Side-chain swaps in a minibinder against an ABC transporter related protein

A tryptophan on one of the target's helices was the most distinctive residue of the binding site, offering a broad ring on a surface that mixed aromatic and charged side chains. The target was an ABC transporter related protein from Methanosarcinaceae, and its partner was a helical minibinder of 79 residues. All structures and binding effects here were computed estimates that only experiments could confirm.

Target sequence: MSYVLVEYRNIHIDYENKKIINNFNLKVKKGDKILFKGRSGSGKSTLLKLIMGFSFPSEGLIYFNGNCLDCYNIWEVREQVCYISQYLDIWEGPVTNIFDEIFSYRKNLDKFDRNKLEYFLEYFDLDHKILQQDYDELSGGEKQRICIIIALLLDRDVYLLDEITSSLDQNMKEKVINYFVGNKDWTLIVASHDNQWEMDNMKVINIGD

Starting binder sequence: MTTQEAIEAAKKVVGETERRHLDSFEEMLEKAEREGSEEKLKEVRDRVIDLLEFNFTNRPLLTESQKREIRKILKEFLQ

Predicted structure:
Amino acid sequence: MSYVLVEYRNIHIDYENKKIINNFNLKVKKGDKILFKGRSGSGKSTLLKLIMGFSFPSEGLIYFNGNCLDCYNIWEVREQVCYISQYLDIWEGPVTNIFDEIFSYRKNLDKFDRNKLEYFLEYFDLDHKILQQDYDELSGGEKQRICIIIALLLDRDVYLLDEITSSLDQNMKEKVINYFVGNKDWTLIVASHDNQWEMDNMKVINIGD
Amino acid sequence: MTTQEAIEAAKKVVGETERRHLDSFEEMLEKAEREGSEEKLKEVRDRVIDLLEFNFTNRPLLTESQKREIRKILKEFLQ
Repeated sequence: MSYVLVEYRNIHIDYENKKIINNFNLKVKKGDKILFKGRSGSGKSTLLKLIMGFSFPSEGLIYFNGNCLDCYNIWEVREQVCYISQYLDIWEGPVTNIFDEIFSYRKNLDKFDRNKLEYFLEYFDLDHKILQQDYDELSGGEKQRICIIIALLLDRDVYLLDEITSSLDQNMKEKVINYFVGNKDWTLIVASHDNQWEMDNMKVINIGD
Repeated sequence: MTTQEAIEAAKKVVGETERRHLDSFEEMLEKAEREGSEEKLKEVRDRVIDLLEFNFTNRPLLTESQKREIRKILKEFLQ
């Protein structure tokens, strides 16, 4: 049975007296692949952040699994949903320390799989020696792939992908897109202006003007 | 460190959206204390831990200075 997993209901987003999003409505079912398409500043990222409780709408409500999202039930969302940010400056120090810290947290303890880490490093064309490098010395494309690998290891049911291919070359963009879109079990909401995300099974929604 | 002290310390470090969540946790704590509910007190403690730890899970919402302060709070609170 197909449930409405996420619902945007009468969403308004205002920023500095500008109406960015006006009366946005969308129902996302489990397994859906959604692309929010639009220019920088159109509100695409904010629509993703509303689901995680990182932003609040000016008007309207978000529902997750049929429950109105609030400060009490956000944890159900945060346990099932992984958000990948467009911002890459997430760490100072060796790359391996990122994995050590994130996977030491209570909700993540059972998620680290070294075999999966080695698989993803190879799949995304990263030498395993990258783990010993300082994160701030990595290229933007290397940082982006590390952030993607972290998210894939967390193994959530829902992925919110916020401009995650912007620093990647064409071959790597294709690998990333195919990996996420090809998983039939995942629910995806992607914010991007990259037309490569417009695959046959993606529902494209144009955000703003 | 008590749950109330952890909430107050976290509010000084985190951004506005997380502060709104912490405000809600503070209300829950006050209610749990009035009711004398050990179960609800533990639930609020768990939510504060989850909020602090979640800010590190694959999102760069915080500066390194903020991260250091949150790590300090977690160490004191979890002991």

Each variant was made from the best design so far, called the parent, and compared with it.

The F54Y variant of the binder was predicted to lose a great deal of affinity. In the parent, binder F54 on helix 3 lay against target M52, F54 and R78. Tyrosine adds only a hydroxyl, which may have lacked room or a hydrogen-bond partner, but the variant could not be placed reliably enough to tell. The starting design remained the parent.

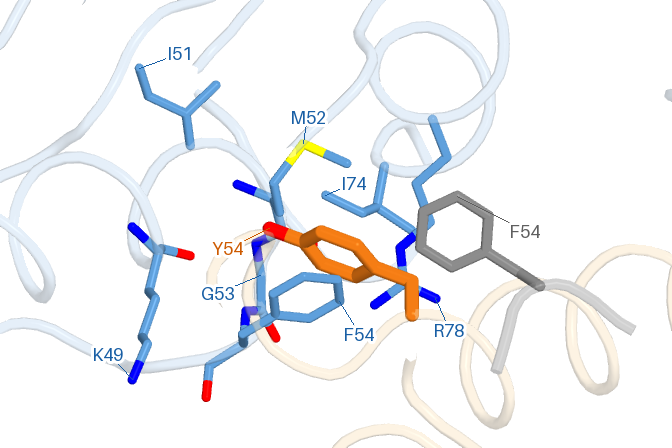
F54Y is laid onto the parent's pose, with the old side chain gray, the new one orange and target residues, including M52, F54 and R78, blue. Each close-up shows one of several predicted models, with close polar atoms joined by dashes; some don't hold up in repeat predictions, and the text doesn't count them.

N58L was modelled as favorable for binding. In the loop after helix 3, the binder's asparagine had hydrogen-bonded to the backbone of target Y83, whereas leucine only brushed target Y83, I84 and S85. A nonpolar side chain may have suited these surroundings, although such light contacts did not fully explain the gain. This variant became the parent.

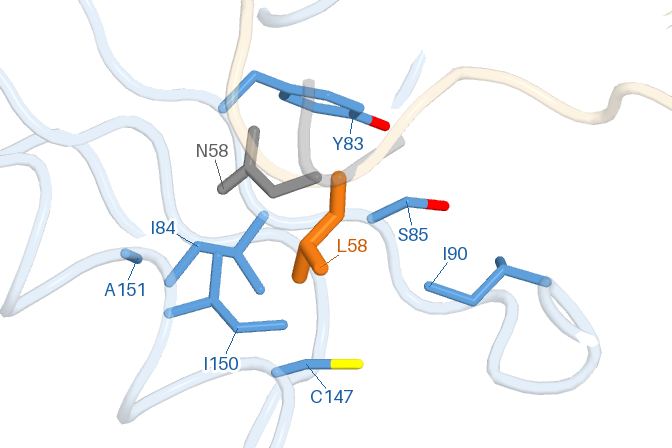
N58L is shown with target Y83, I84, S85, I150 and A151.

The variant combining S24A and L51F was compared with the parent, and its predicted binding was better. On helix 2, serine had touched target Y72, and alanine reached target C71 as well. On helix 3, phenylalanine replaced leucine against target W75, which binder F54 now also met. Shedding a hydroxyl or pairing aromatic rings could have helped, but neither swap was tested alone. Both were carried forward.

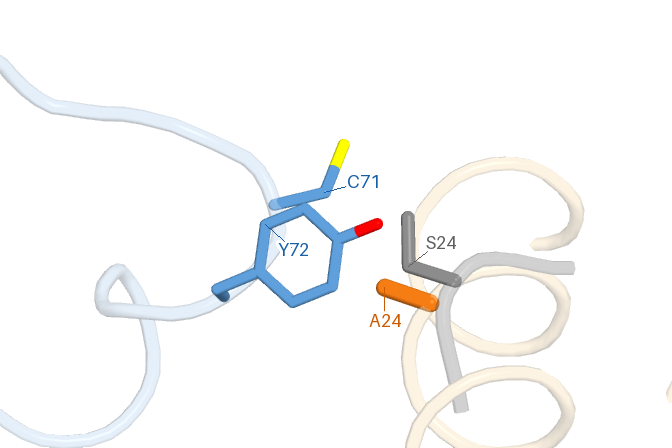
S24A is shown with target C71 and Y72.

Introducing H21N into helix 2 lowered the binder's computed affinity. Histidine had hydrogen-bonded to target R78 and the backbone of target G53 while resting against target F56, C71 and I74. Asparagine merely grazed C71, I74 and R78. The smaller amide apparently could not match a ring that supplied both polar bonds and packing surface, so histidine stayed.

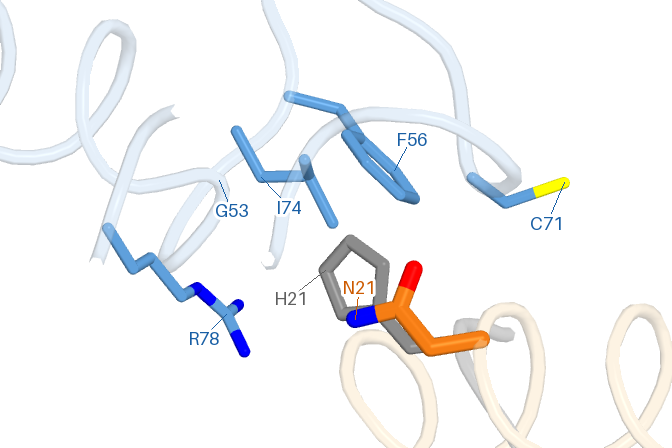
H21N is shown with target G53, F56, C71, I74 and R78.

Carrying F56L on helix 3, the binder was predicted to bind better than the parent. Phenylalanine had touched target E101 and Y105, while leucine kept only Y105. Binder E64 gained a hydrogen bond to the backbone of target W91, and the backbone of binder D46 lost one to target R106. A less bulky nonpolar group may have let the neighboring residues settle more comfortably. The swap was kept.

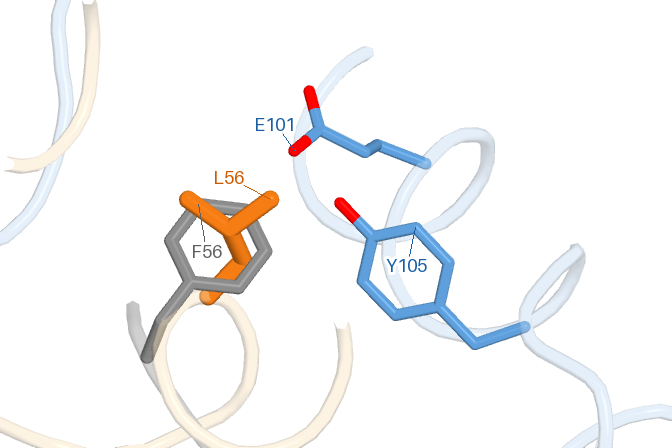
F56L is shown with target E101 and Y105.

The A24L variant kept about the same predicted affinity. Leucine met target C71 and Y72 just as alanine had, but binder E27 and M28 lost their contacts with Y72, and binder H21 lost its hydrogen bond to target G53. Any benefit from the larger side chain seems to have been offset by disturbing its neighbors. The parent retained alanine.

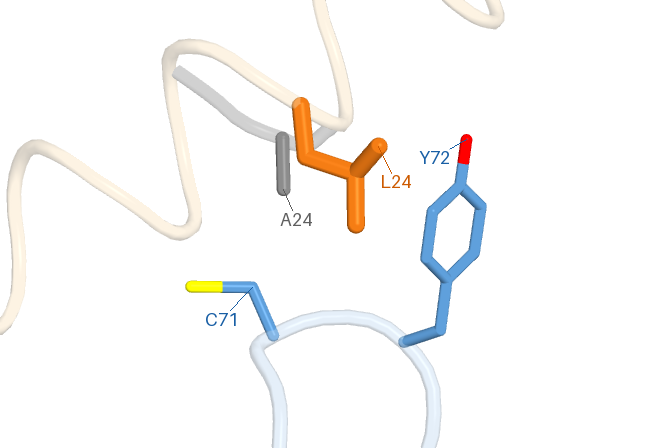
A24L is shown with target C71 and Y72.

E64K, on helix 4, was computed to favor binding. The binder's glutamate had bonded to the backbone of target W91 but sat close to the like charge of target E92. Lysine still lay against both residues and formed salt bridges with target D89 and D136, so reversing the charge probably turned repulsion into attraction at this acidic patch. The backbone of binder T57 also gained a hydrogen bond to W91. This variant became the parent.

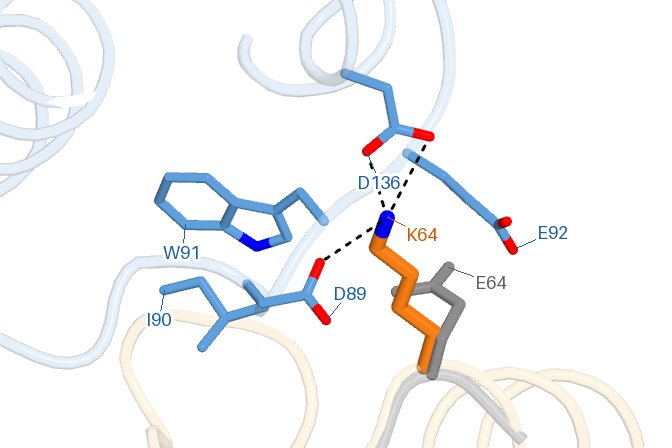
E64K is shown with target D89, W91, E92 and D136.

Set against that parent, the L56G variant had worse predicted binding. Leucine had rested on target Y105, whereas glycine made no lasting contact. Binder T57 and L58 picked up some packing, but binder I49 and E53 lost contacts with target R106. Position 56 thus appeared to need some nonpolar bulk, and glycine's flexibility may also have loosened the helix. Leucine stayed.

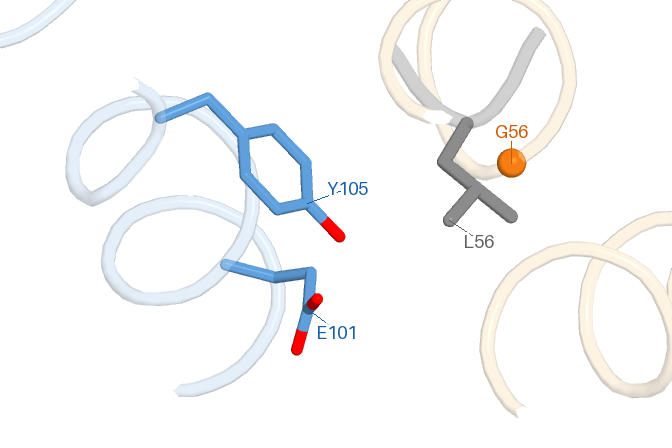
L56G is shown with target E101 and Y105.

Introducing F25I into helix 2 raised the binder's modelled affinity. Phenylalanine had leaned on target W75, yet isoleucine had no persistent contact with the target, so the position's own contacts did not explain the result. The benefit may have been indirect, since binder H21 gained packing against target G53 and F56 and a hydrogen bond to target R78. The swap was carried forward.

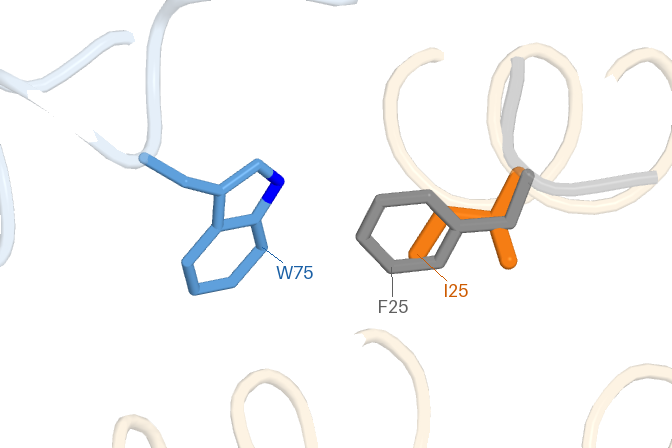
F25I is shown with target W75.

With F54V, the binder was impaired in predicted binding. Its phenylalanine had spanned target M52, F54, W75 and R78, of which valine reached only R78. Hydrogen bonds from binder H21, T57 and K67 disappeared too. The short, branched side chain probably left the space underfilled, and the parent was retained.

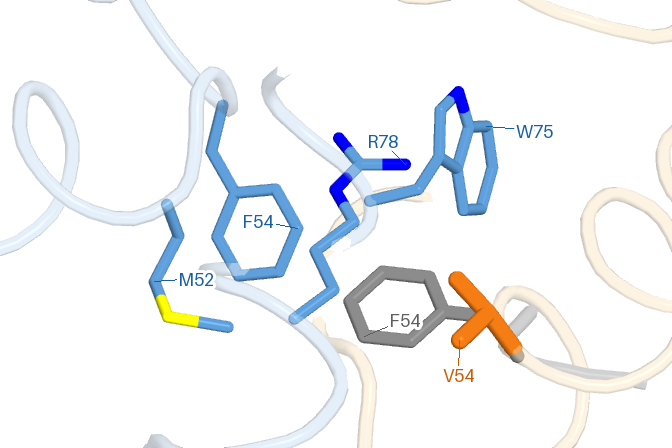
F54V is shown with target M52, F54, W75 and R78.

The D46W variant was expected to keep roughly the parent's affinity. On helix 3, aspartate had both touched target R106 and formed a salt bridge with it. Tryptophan kept only the packing, and binder I49 lost touch with the same arginine. A broad ring against arginine may have made up for the missing charge pair. The swap was not adopted.

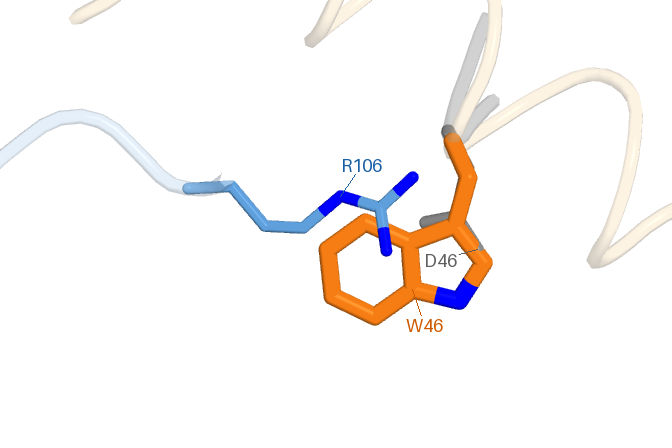
D46W is shown with target R106.

I49L, a turn further along that helix, was about neutral for computed binding. Both isomers lay against target R106. Binder D46 lost its salt bridge to that arginine while binder E53 gained one, suggesting a roughly even trade among the surrounding contacts. Isoleucine remained.

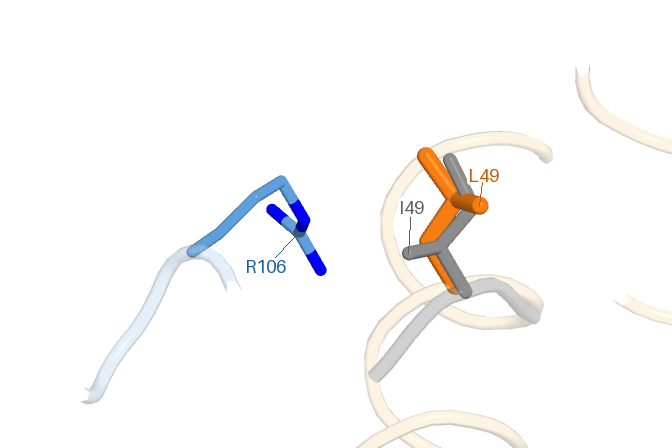
I49L is shown with target R106.

The T17S variant was weighed against the parent, and its predicted binding was about equivalent. On helix 2, serine preserved threonine's contacts with target F54 and F56 and added a hydrogen bond to the backbone of target F54. Such bonds compete with water, which may be why this one brought no clear gain. The parent was unchanged.

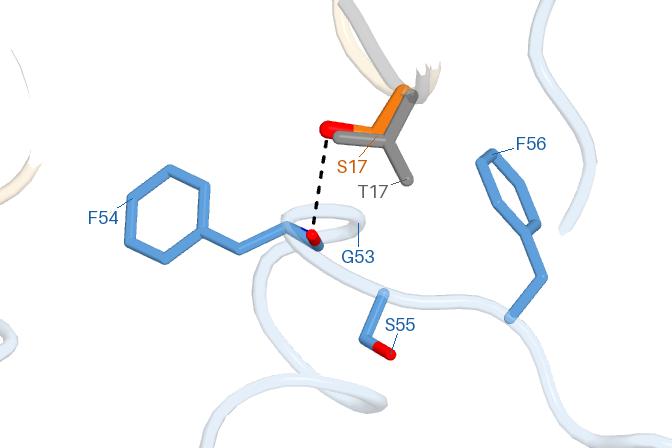
T17S is shown with target G53, F54, S55 and F56.

Introducing T17V left the binder's modelled affinity about where it was. Valine has nearly threonine's shape, with a methyl in place of the hydroxyl, and it too rested on target F54 and F56. Together with serine, it suggested that a small side chain of either polarity sufficed here. Threonine stayed.

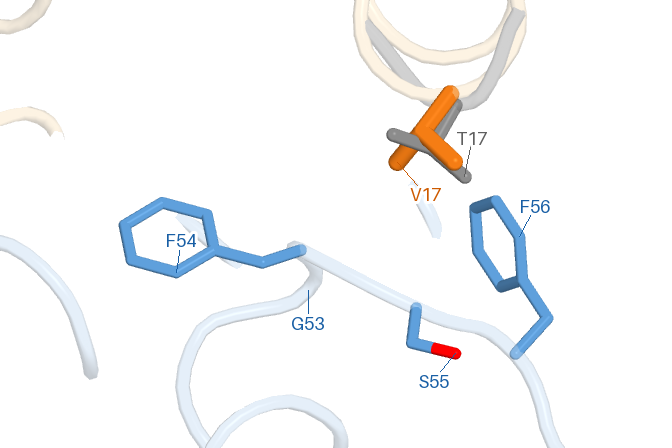
T17V is shown with target G53, F54, S55 and F56.

Carrying F54S, the binder was predicted to bind less well than the parent. Serine gave up the ring's contacts with target M52 and F54 and only skimmed target W75 and R78, while binder H21 lost its hydrogen bond to R78. A small polar group presumably could not replace the ring's nonpolar surface, and the swap was set aside.

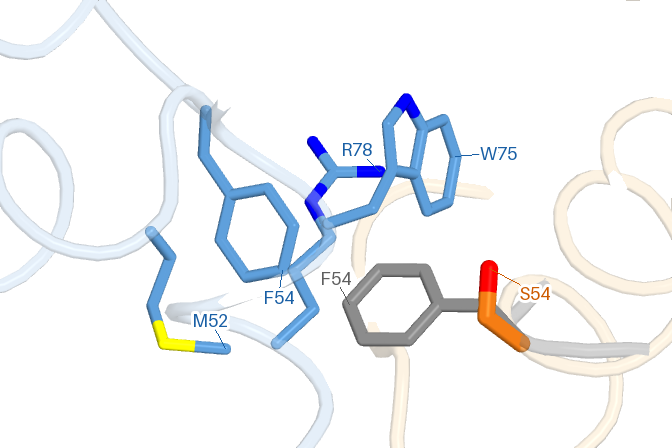
F54S is shown with target M52, F54, W75 and R78.

The variant with both R20K and F54K suffered a large loss of predicted affinity. On helix 2, binder K20 touched target F56 as arginine had. Binder K54 lay against target R78 and E79, having left target M52, F54 and W75, and binder F51 also parted from W75. A charge in place of the ring was the likelier cause, given the other swaps at position 54, but R20K was never tested alone. Neither swap was kept.

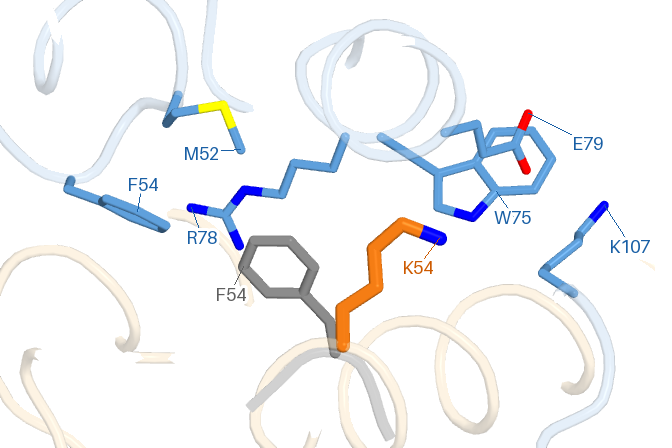
F54K is shown with target M52, F54, W75, R78 and E79.

K64R was essentially neutral for predicted binding. The binder's arginine preserved lysine's salt bridges with target D89 and D136. It added a hydrogen bond to the backbone of target W91 but approached the like charge of target K143. Positive charge seemed to matter more than which residue supplied it, and lysine stayed.

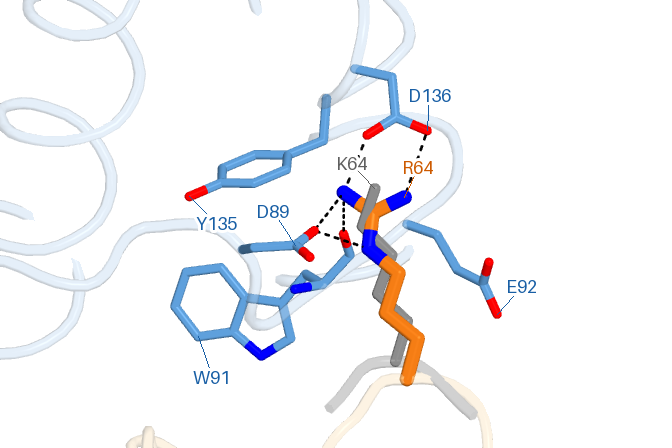
K64R is shown with target D89, W91, E92 and D136.

The best design overall carried S24A, F25I, L51F, F56L, N58L and E64K. It was predicted to bind far better than the starting design, and its interface was modelled with confidence.

Its sequence: MTTQEAIEAAKKVVGETERRHLDAIEEMLEKAEREGSEEKLKEVRDRVIDFLEFNLTLRPLLTKSQKREIRKILKEFLQ

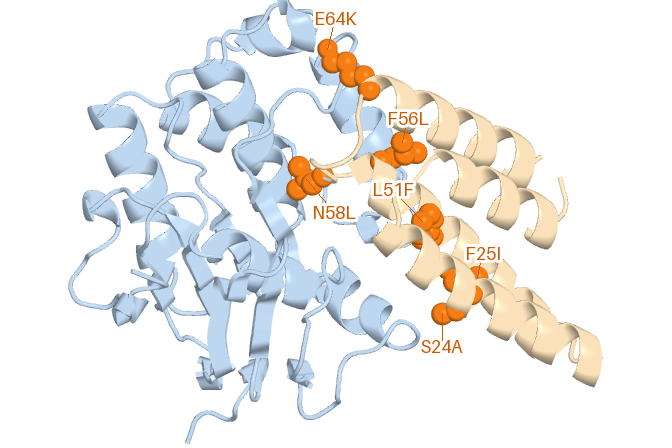
The whole final complex is shown with the target pale blue, the binder pale orange and the side chains that differ from the start as orange spheres.

Against this target, the predictions favored a binder anchored by F54, set among target M52, F54, W75 and R78, and by H21, bonded to target G53 and R78. They favored lysine or arginine at binder position 64, facing target D89 and D136. Leucine suited position 56, beside target Y105, and position 58, where in the final model it nestled against target W91, I150, A151 and L154. Isoleucine was preferred to phenylalanine at position 25, and binder A24 and F51 were favored as a pair. Binder positions 17, 46 and 49 tolerated the alternatives tried.

The predictions argued against tyrosine, valine or serine at binder position 54, and probably lysine there too. They also disfavored asparagine at position 21, glycine at position 56, and a negative charge at position 64 beside the target's acidic patch.